The target is a glutaredoxin-like domain: MTVLRIYTTLGCHLCEQMEALVTMLARGGLGFEHIEIAEDEALMARYATRIPVLLDEQGREVLEGNVSPEAVANWLEARGLLDEAAWSELNARGSDRDGREAQAFEERTGRRMLGRRD

The starting nanobody, numbered sequentially along its chain: QVQLVETGGGLVQPGGSLRLSCTASGFTIDDYLMNWVRQAPGKGLEWLSGIQPNSDKTFYADSVKGRFTISRDNAKNTLYLQMNSLQPDDTAVYFCARINDYPPYDEAFYWGQGTQVTVSS

The two are predicted to dock like this:
């Protein structure tokens, strides 16, 4: 099982989202080694506005921040790891949920999404 | 609803001081890694400082270390940034934020309005 490093912190919603997307869309087992940035000032300085940051096996930064399902799918496809059925199902569901996701984001974060009708 | 409201900005001369406040509603500020970031005109976001949940451990970017102090008052659910020895390069809009809590993939507005700090002689 491949274990990928990911820079994260506890309570980071985008970090949970990236892991969920990768787990949902990847064929086979991918694991994560979490690197907690809030334990190290240098990591905070480098990653606080960028997390989550996923590394490949060579230590290269391959996904970061607010990733789209398309970006995750494309990255997995390039590696031959995309679960095509899971990807197809996610696409079908995504178009039905756009409005609910915007409302949930505002309730979770206190920030208004641009482009919503008020 | 969850909100973060920044106040305390203004115009100050070089060498001056300001104290910024960020009042949170809809969540308990001590449960999250809370941060101050800023955006200078024509530049990207710069992380300045953070404070750990349920802890007094604080972090600072090199650019503000020794001049800025982050703190929290849990009774008021309020985050503070004491800024001393301000210089023209500190001119920016300042935001408080929970760590990297951006919306899903298609969001363009992620922060409150912020508070403007202008350092000018």
């Amino acid at each position: 099982m491949t274990v990928l490093r990911i820079y994260t912190t506890l309570g980071c919603h985008l970090c949970e989202q990236m892991e969920a997307l990768v787990t949902m869309l990847a064929r086979g087992g991918l694991g994560f080694e979490h690197i907690e940035i809030a334990e190290d000032e240098a990591l905070m300085a480098r990653y606080a506005t960028r997390i989550p940051v996923l590394l490949d096996e060579q230590g290269r930064e391959v996904l970061e921040g607010n990733v789209s399902p398309e970006a995750v799918a494309n990255w997995l496809e390039a590696r031959g790891l995309l679960d095509e059925a899971a990807w197809s199902e996610l696409n079908a569901r995504g178009s039905d949920r756009d409005g609910r996701e915007a409302q949930a984001f505002e309730e979770r974060t206190g920030r208004r999404m641009l482009g919503r009708r008020d | 609803q969850v909100q973060l409201v920044e106040t305390g900005g203004g115009l100050v001369q070089p060498g001056g001081s300001l104290r910024l406040s960020c009042t949170a509603s809809g969540f308990t500020i001590d449960d999250y890694l809370m941060n101050w970031v800023r955006q200078a005109p024509g530049k990207g976001l710069e992380w300045l400082s953070g404070i750990q949940p349920n802890s007094d451990k604080t972090f600072y970017a090199d650019s503000v270390k020794g001049r800025f102090t982050i703190s929290r008052d849990n009774a008021k659910n309020t985050l503070y940034l004491q800024m001393n020895s301000l210089q023209p390069d500190d001119t920016a809009v300042y935001f408080c934020a929970r760590i990297n809590d951006y919306p899903p993939y298609d969001e363009a507005f992620y922060w409150g309005q912020g508070t403007q700090v202008t350092v000018s002689s």

All structures here are computed, and each outcome is a prediction from the modelled interface, not a measurement.

## Step 1: Phe59 to aspartate

Aspartate in place of the binder's Phe59 makes predicted binding far worse. In CDR2, the phenylalanine rests against the target's Ala38, Asp40, Glu41 and Met44, whereas the variant cannot be placed reliably. Losing the ring and bringing a negative charge close to two acidic residues probably both hurt. Phe59 stays.

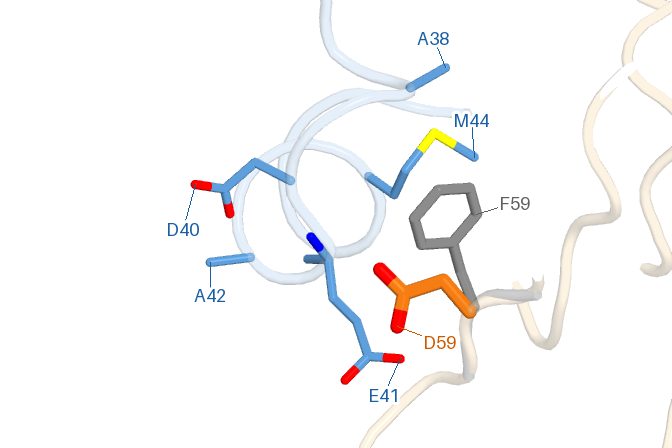
Aspartate (orange) in place of Phe59 (gray), laid onto the parent's pose, with target Ala38, Asp40, Glu41 and Met44 in blue. Each close-up shows one of several predicted models, with close polar atoms joined by dashes; the description keeps to bonds found in a majority of the models.

## Step 2: Ala108 to serine

With serine in place of Ala108 in CDR3, predicted affinity stays about level with the parent sequence. The alanine has no consistent contact, and the serine only grazes target Arg116. The binder shifts and its Lys57 loses a hydrogen bond to the backbone of target Glu39, apparently at little net cost. The change is not kept.

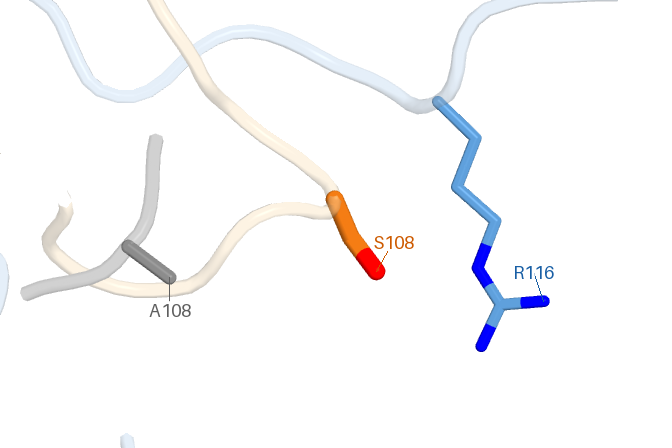
Serine in place of Ala108, with target Arg116.

## Step 3: Asp101 to tyrosine

The computed result for tyrosine in place of Asp101 is weaker binding. This CDR3 aspartate lies against target His13, and with tyrosine there is no dependable binding pose. The large ring may be hard to accommodate here, though there are no new contacts to confirm that. The parent sequence stands.

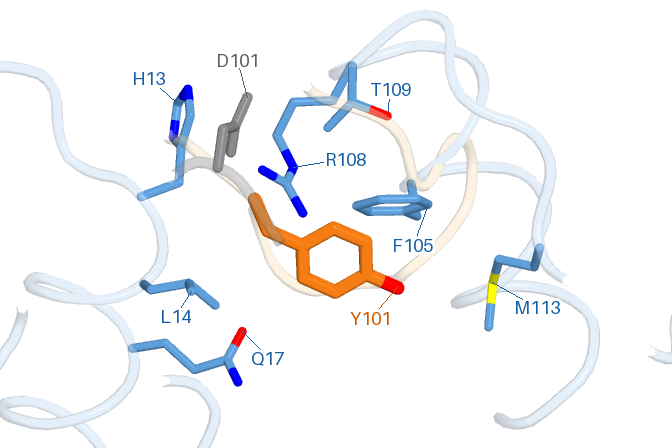
Tyrosine in place of Asp101, laid onto the parent's pose, with target residues including His13, Leu14 and Gln17.

## Step 4: Pro103 to tyrosine

If I had to sum up the prediction for tyrosine in place of Pro103 in a word, it'd be neutral. The CDR3 proline touches target Met113. In a shifted pose, the tyrosine keeps that contact and also reaches target Leu14 and Asn66. Touching more of the target need not improve a design, and Pro103 stays.

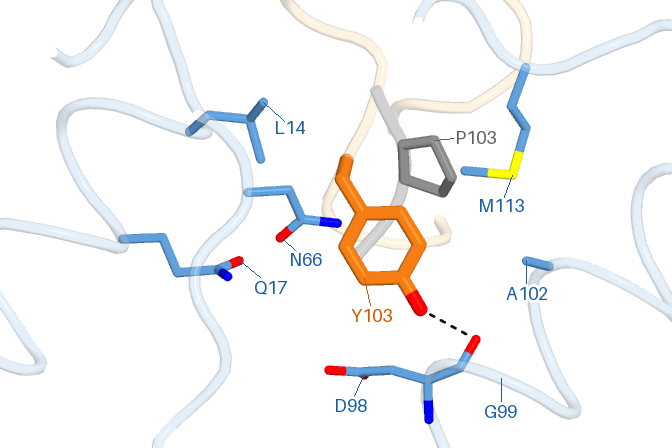
Tyrosine in place of Pro103, with target residues including Leu14, Asn66 and Met113.

## Step 5: Phe59 to tryptophan

The variant with tryptophan in place of Phe59 looks, as modelled, like a far worse binder than the parent sequence. The phenylalanine's fit against target Ala38, Asp40, Glu41 and Met44 gives way to an uncertain pose. Being aromatic is evidently not enough, and I suspect the double ring is the wrong size or shape for this patch. The change is dropped.

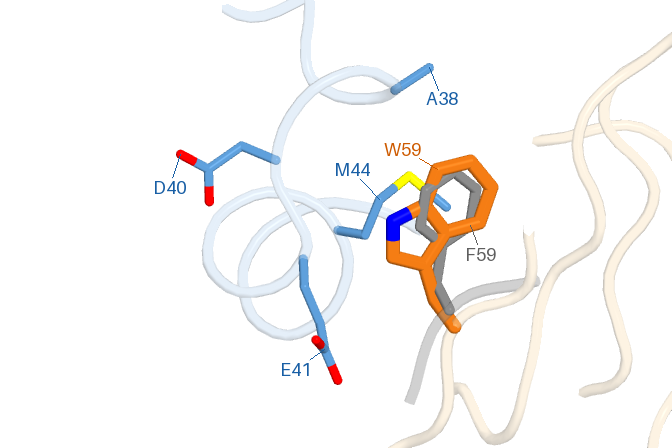
Tryptophan in place of Phe59, with target Ala38, Asp40, Glu41 and Met44.

## Step 6: Tyr102 to aspartate

Aspartate in place of Tyr102 in CDR3 is predicted to make the nanobody bind better. The tyrosine leans on target Leu14, while the aspartate makes no lasting contact, and the binder settles into a different position. Its Ile99 now meets target Gly11 and Cys12, and its Tyr105 meets target His13. In exchange, Ile99 leaves target Ala48, Asn100 stops packing against target Ile51, and Lys57 loses its hydrogen bond to target Glu39.

The benefit therefore seems indirect: replacing the ring may let the rest of the loop sit better. Asp102 joins the parent sequence.

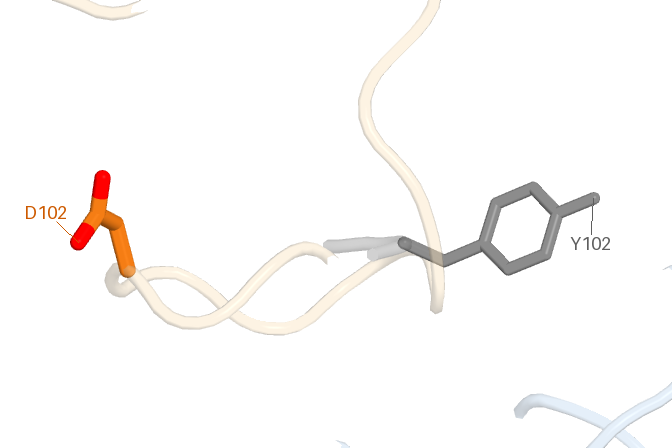
Aspartate in place of Tyr102, with no target residue near enough to draw.

## Step 7: Asn100 to serine

With serine in place of Asn100, the parent's predicted affinity is essentially retained. In the current pose, either residue at this CDR3 position only brushes target Gly11 and His13, so swapping one small polar side chain for another probably disturbs little. Asn100 stays.

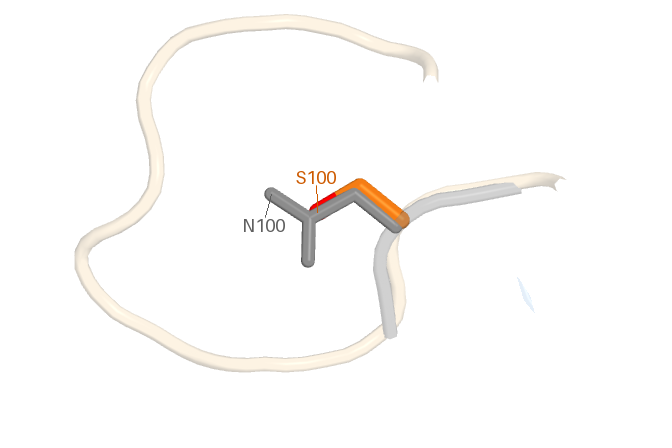
Serine in place of Asn100, with no target residue close enough to show.

## Step 8: Leu33 to glutamate

For glutamate in place of Leu33, computed binding is much weaker. The CDR1 leucine nestles against target Ala38 and Met44, and the variant has no trustworthy pose. Those nonpolar side chains offer nothing to compensate a carboxylate for the water it would shed, which likely explains the loss. The change is discarded.

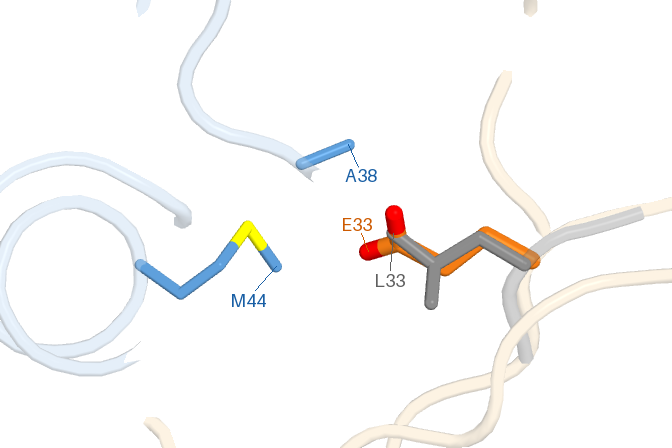
Glutamate in place of Leu33, laid onto the parent's pose, with target Ala38 and Met44.

## Step 9: Leu33 to aspartate

In short, the prediction for aspartate in place of Leu33 is far worse. Again no reliable pose replaces the leucine's contact with target Ala38 and Met44. Aspartate is close to leucine in size and branching, which points to charge and lost hydrophobic contact as the trouble, more than length. Leu33 stays.

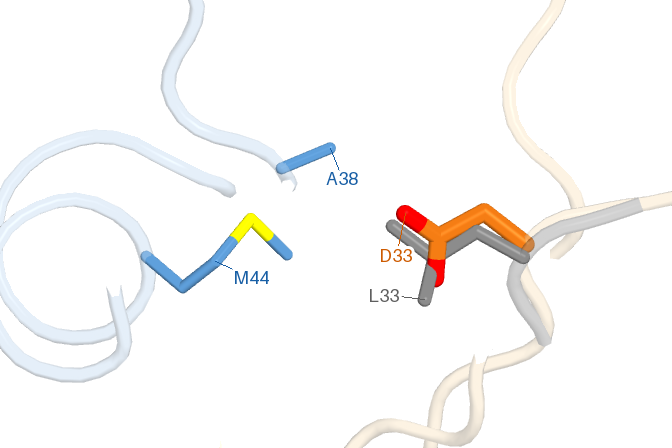
Aspartate in place of Leu33, laid onto the parent's pose, with target Ala38 and Met44.

## Step 10: Ile99 to serine

With serine in place of Ile99, the model looks like a much poorer binder than the parent sequence. The CDR3 isoleucine presses against Thr9, Gly11 and Cys12 in a target loop, and serine hardly reaches them. The small polar side chain presumably leaves unfilled the space that the branched hydrocarbon occupies. Ile99 is kept.

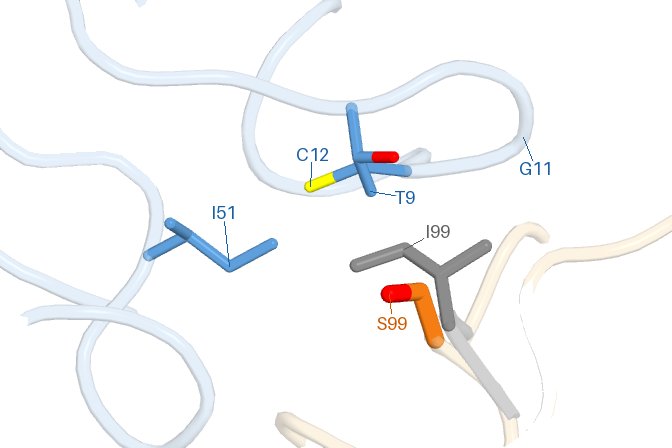
Serine in place of Ile99, with target Thr9, Gly11, Cys12 and Ile51.

## Step 11: Phe109 to tryptophan

Tryptophan in place of Phe109 in CDR3 makes predicted binding better. The phenylalanine sits against target Ile51. Tryptophan keeps that contact, extends to target Ala48 and hydrogen bonds to its backbone. An indole offers a broader surface and an NH donor that phenylalanine lacks, and both plausibly help. Trp109 is carried forward alongside Asp102.

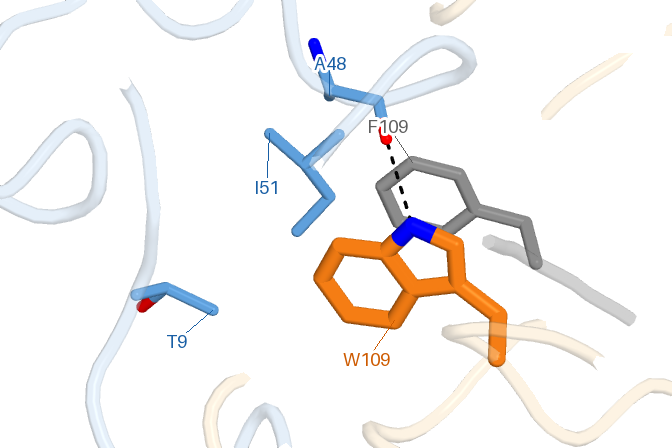
Tryptophan in place of Phe109, with target Thr9, Ala48 and Ile51.

## Step 12: Ile99 to asparagine

With asparagine in place of Ile99, predicted affinity falls below that of the parent sequence. Packing against target Thr9, Gly11 and Cys12 is traded for a hydrogen bond to the backbone of target Leu10. The pose moves, and the binder's Tyr105 no longer lies against target Gln17. The new bond apparently does not repay the lost nonpolar fit, so isoleucine stays.

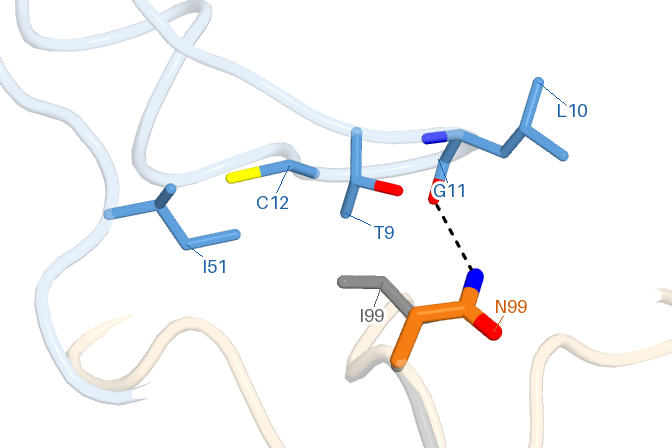
Asparagine in place of Ile99, with target Thr9, Leu10, Gly11, Cys12 and Ile51.

## Step 13: Asn35 to serine

The calculation for serine in place of Asn35 gives far weaker binding. Either residue at this CDR1 position only skims target Met44, so direct contact does not explain the drop. Elsewhere in the binder, Leu33 loses target Met44 and Trp109 loses target Ile51, although Phe59 picks up target Asp40. My inference is that Asn35 holds neighbouring side chains in position. It is retained.

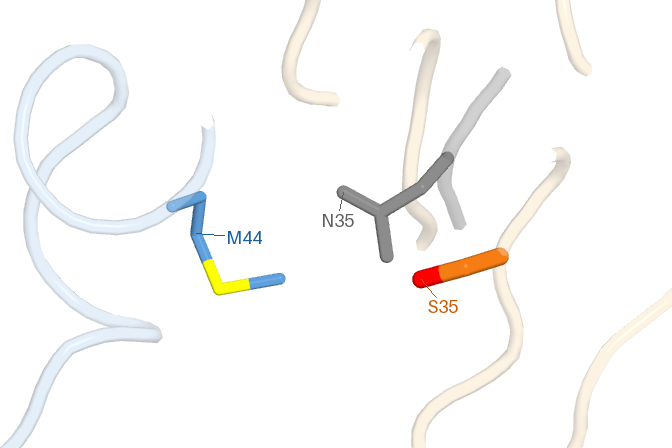
Serine in place of Asn35, with target Met44.

## Step 14: Asn100 to tyrosine

In a word, the prediction for tyrosine in place of Asn100 is worse. The asparagine lightly touches target Gly11 and His13, whereas the tyrosine lies against the target's Phe105 and hydrogen bonds to its Arg108. These contacts look useful and do not account for the loss, though the position may simply suit a small residue. The change is dropped.

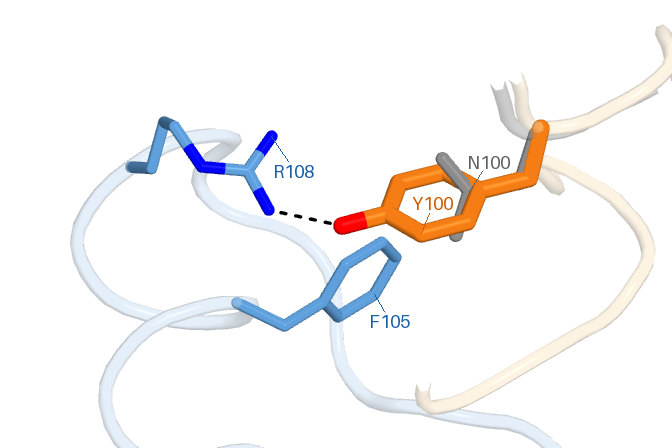
Tyrosine in place of Asn100, with target Phe105 and Arg108.

## Step 15: Phe59 to lysine

The variant with lysine in place of Phe59 looks like a weaker binder than the parent sequence in the prediction. Phenylalanine here covers target Ala38, Glu39, Glu41 and Met44. In a shifted pose, the lysine lands elsewhere, touching target Met24, hydrogen bonding to the backbones of Met24 and Ala26, and forming a salt bridge with target Asp83. The binder's Leu33 also loses target Met44.

Despite its acidic residues, the original patch seems to prefer a well-fitted ring to a positive charge. Phe59 stays.

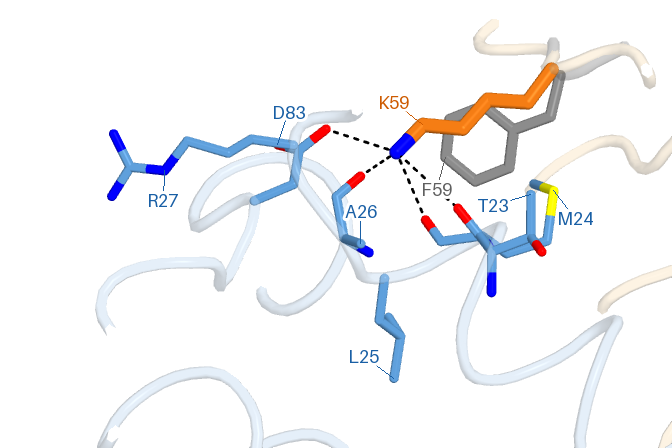
Lysine in place of Phe59, with target residues including Met24, Ala26 and Asp83.

## Step 16: Asp101 to leucine

Leucine in place of Asp101 is expected to make the nanobody bind better. The aspartate only grazes target Gly11 and His13, while leucine settles against Gly11, and the binder's Phe59 gains contact with target Asp40. Glycine leaves its backbone exposed, and a medium-sized nonpolar side chain may cover it better than a charged aspartate or the bulky tyrosine tried in an earlier parent. Leu101 is kept.

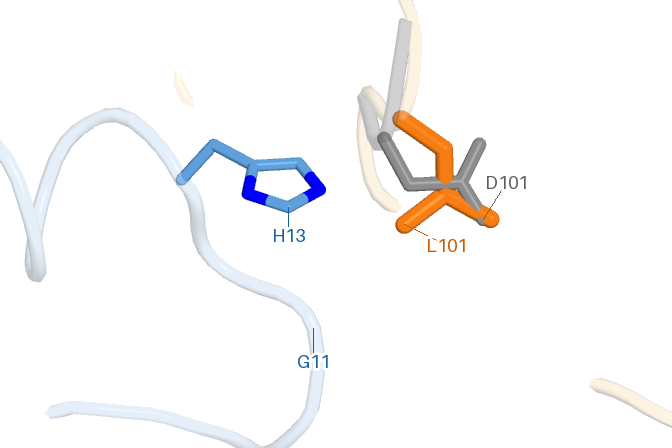
Leucine in place of Asp101, with target Gly11 and His13.

## What the predictions favor

The best design has aspartate in place of Tyr102, tryptophan in place of Phe109 and leucine in place of Asp101. Its interface is modelled with confidence, and it is predicted to bind far better than the starting nanobody.

Its sequence: QVQLVETGGGLVQPGGSLRLSCTASGFTIDDYLMNWVRQAPGKGLEWLSGIQPNSDKTFYADSVKGRFTISRDNAKNTLYLQMNSLQPDDTAVYFCARINLDPPYDEAWYWGQGTQVTVSS

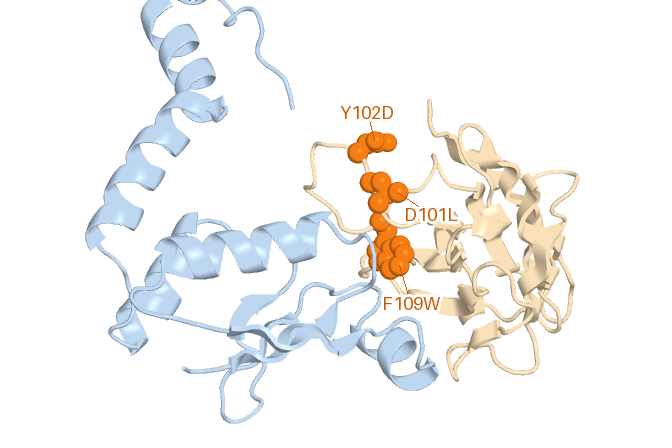
The final complex, with the target in pale blue, the binder in pale orange and the changed side chains Leu101, Asp102 and Trp109 as orange spheres.

The predictions favor closely fitted nonpolar side chains on two areas of the target. Around target Met44, these are the binder's Leu33, Trp47 and Phe59. Polar contacts, never varied here, accompany them: Gln52 bonds to the backbone of target Ala38, while Lys65 and the backbone of Tyr60 engage target Glu41. On the target loops carrying Thr9 to Cys12 and Ala48 to Ile51, the preference is for branched aliphatic residues at binder positions 99 and 101, and for tryptophan at 109, which both packs and hydrogen bonds.

Residues with little direct contact matter too. The models favor asparagine at binder position 35, a small polar residue at 100, and aspartate over tyrosine at 102. They argue against acidic residues at 33, a charge or a larger ring at 59, small polar residues at 99, and tyrosine at 100 or 101.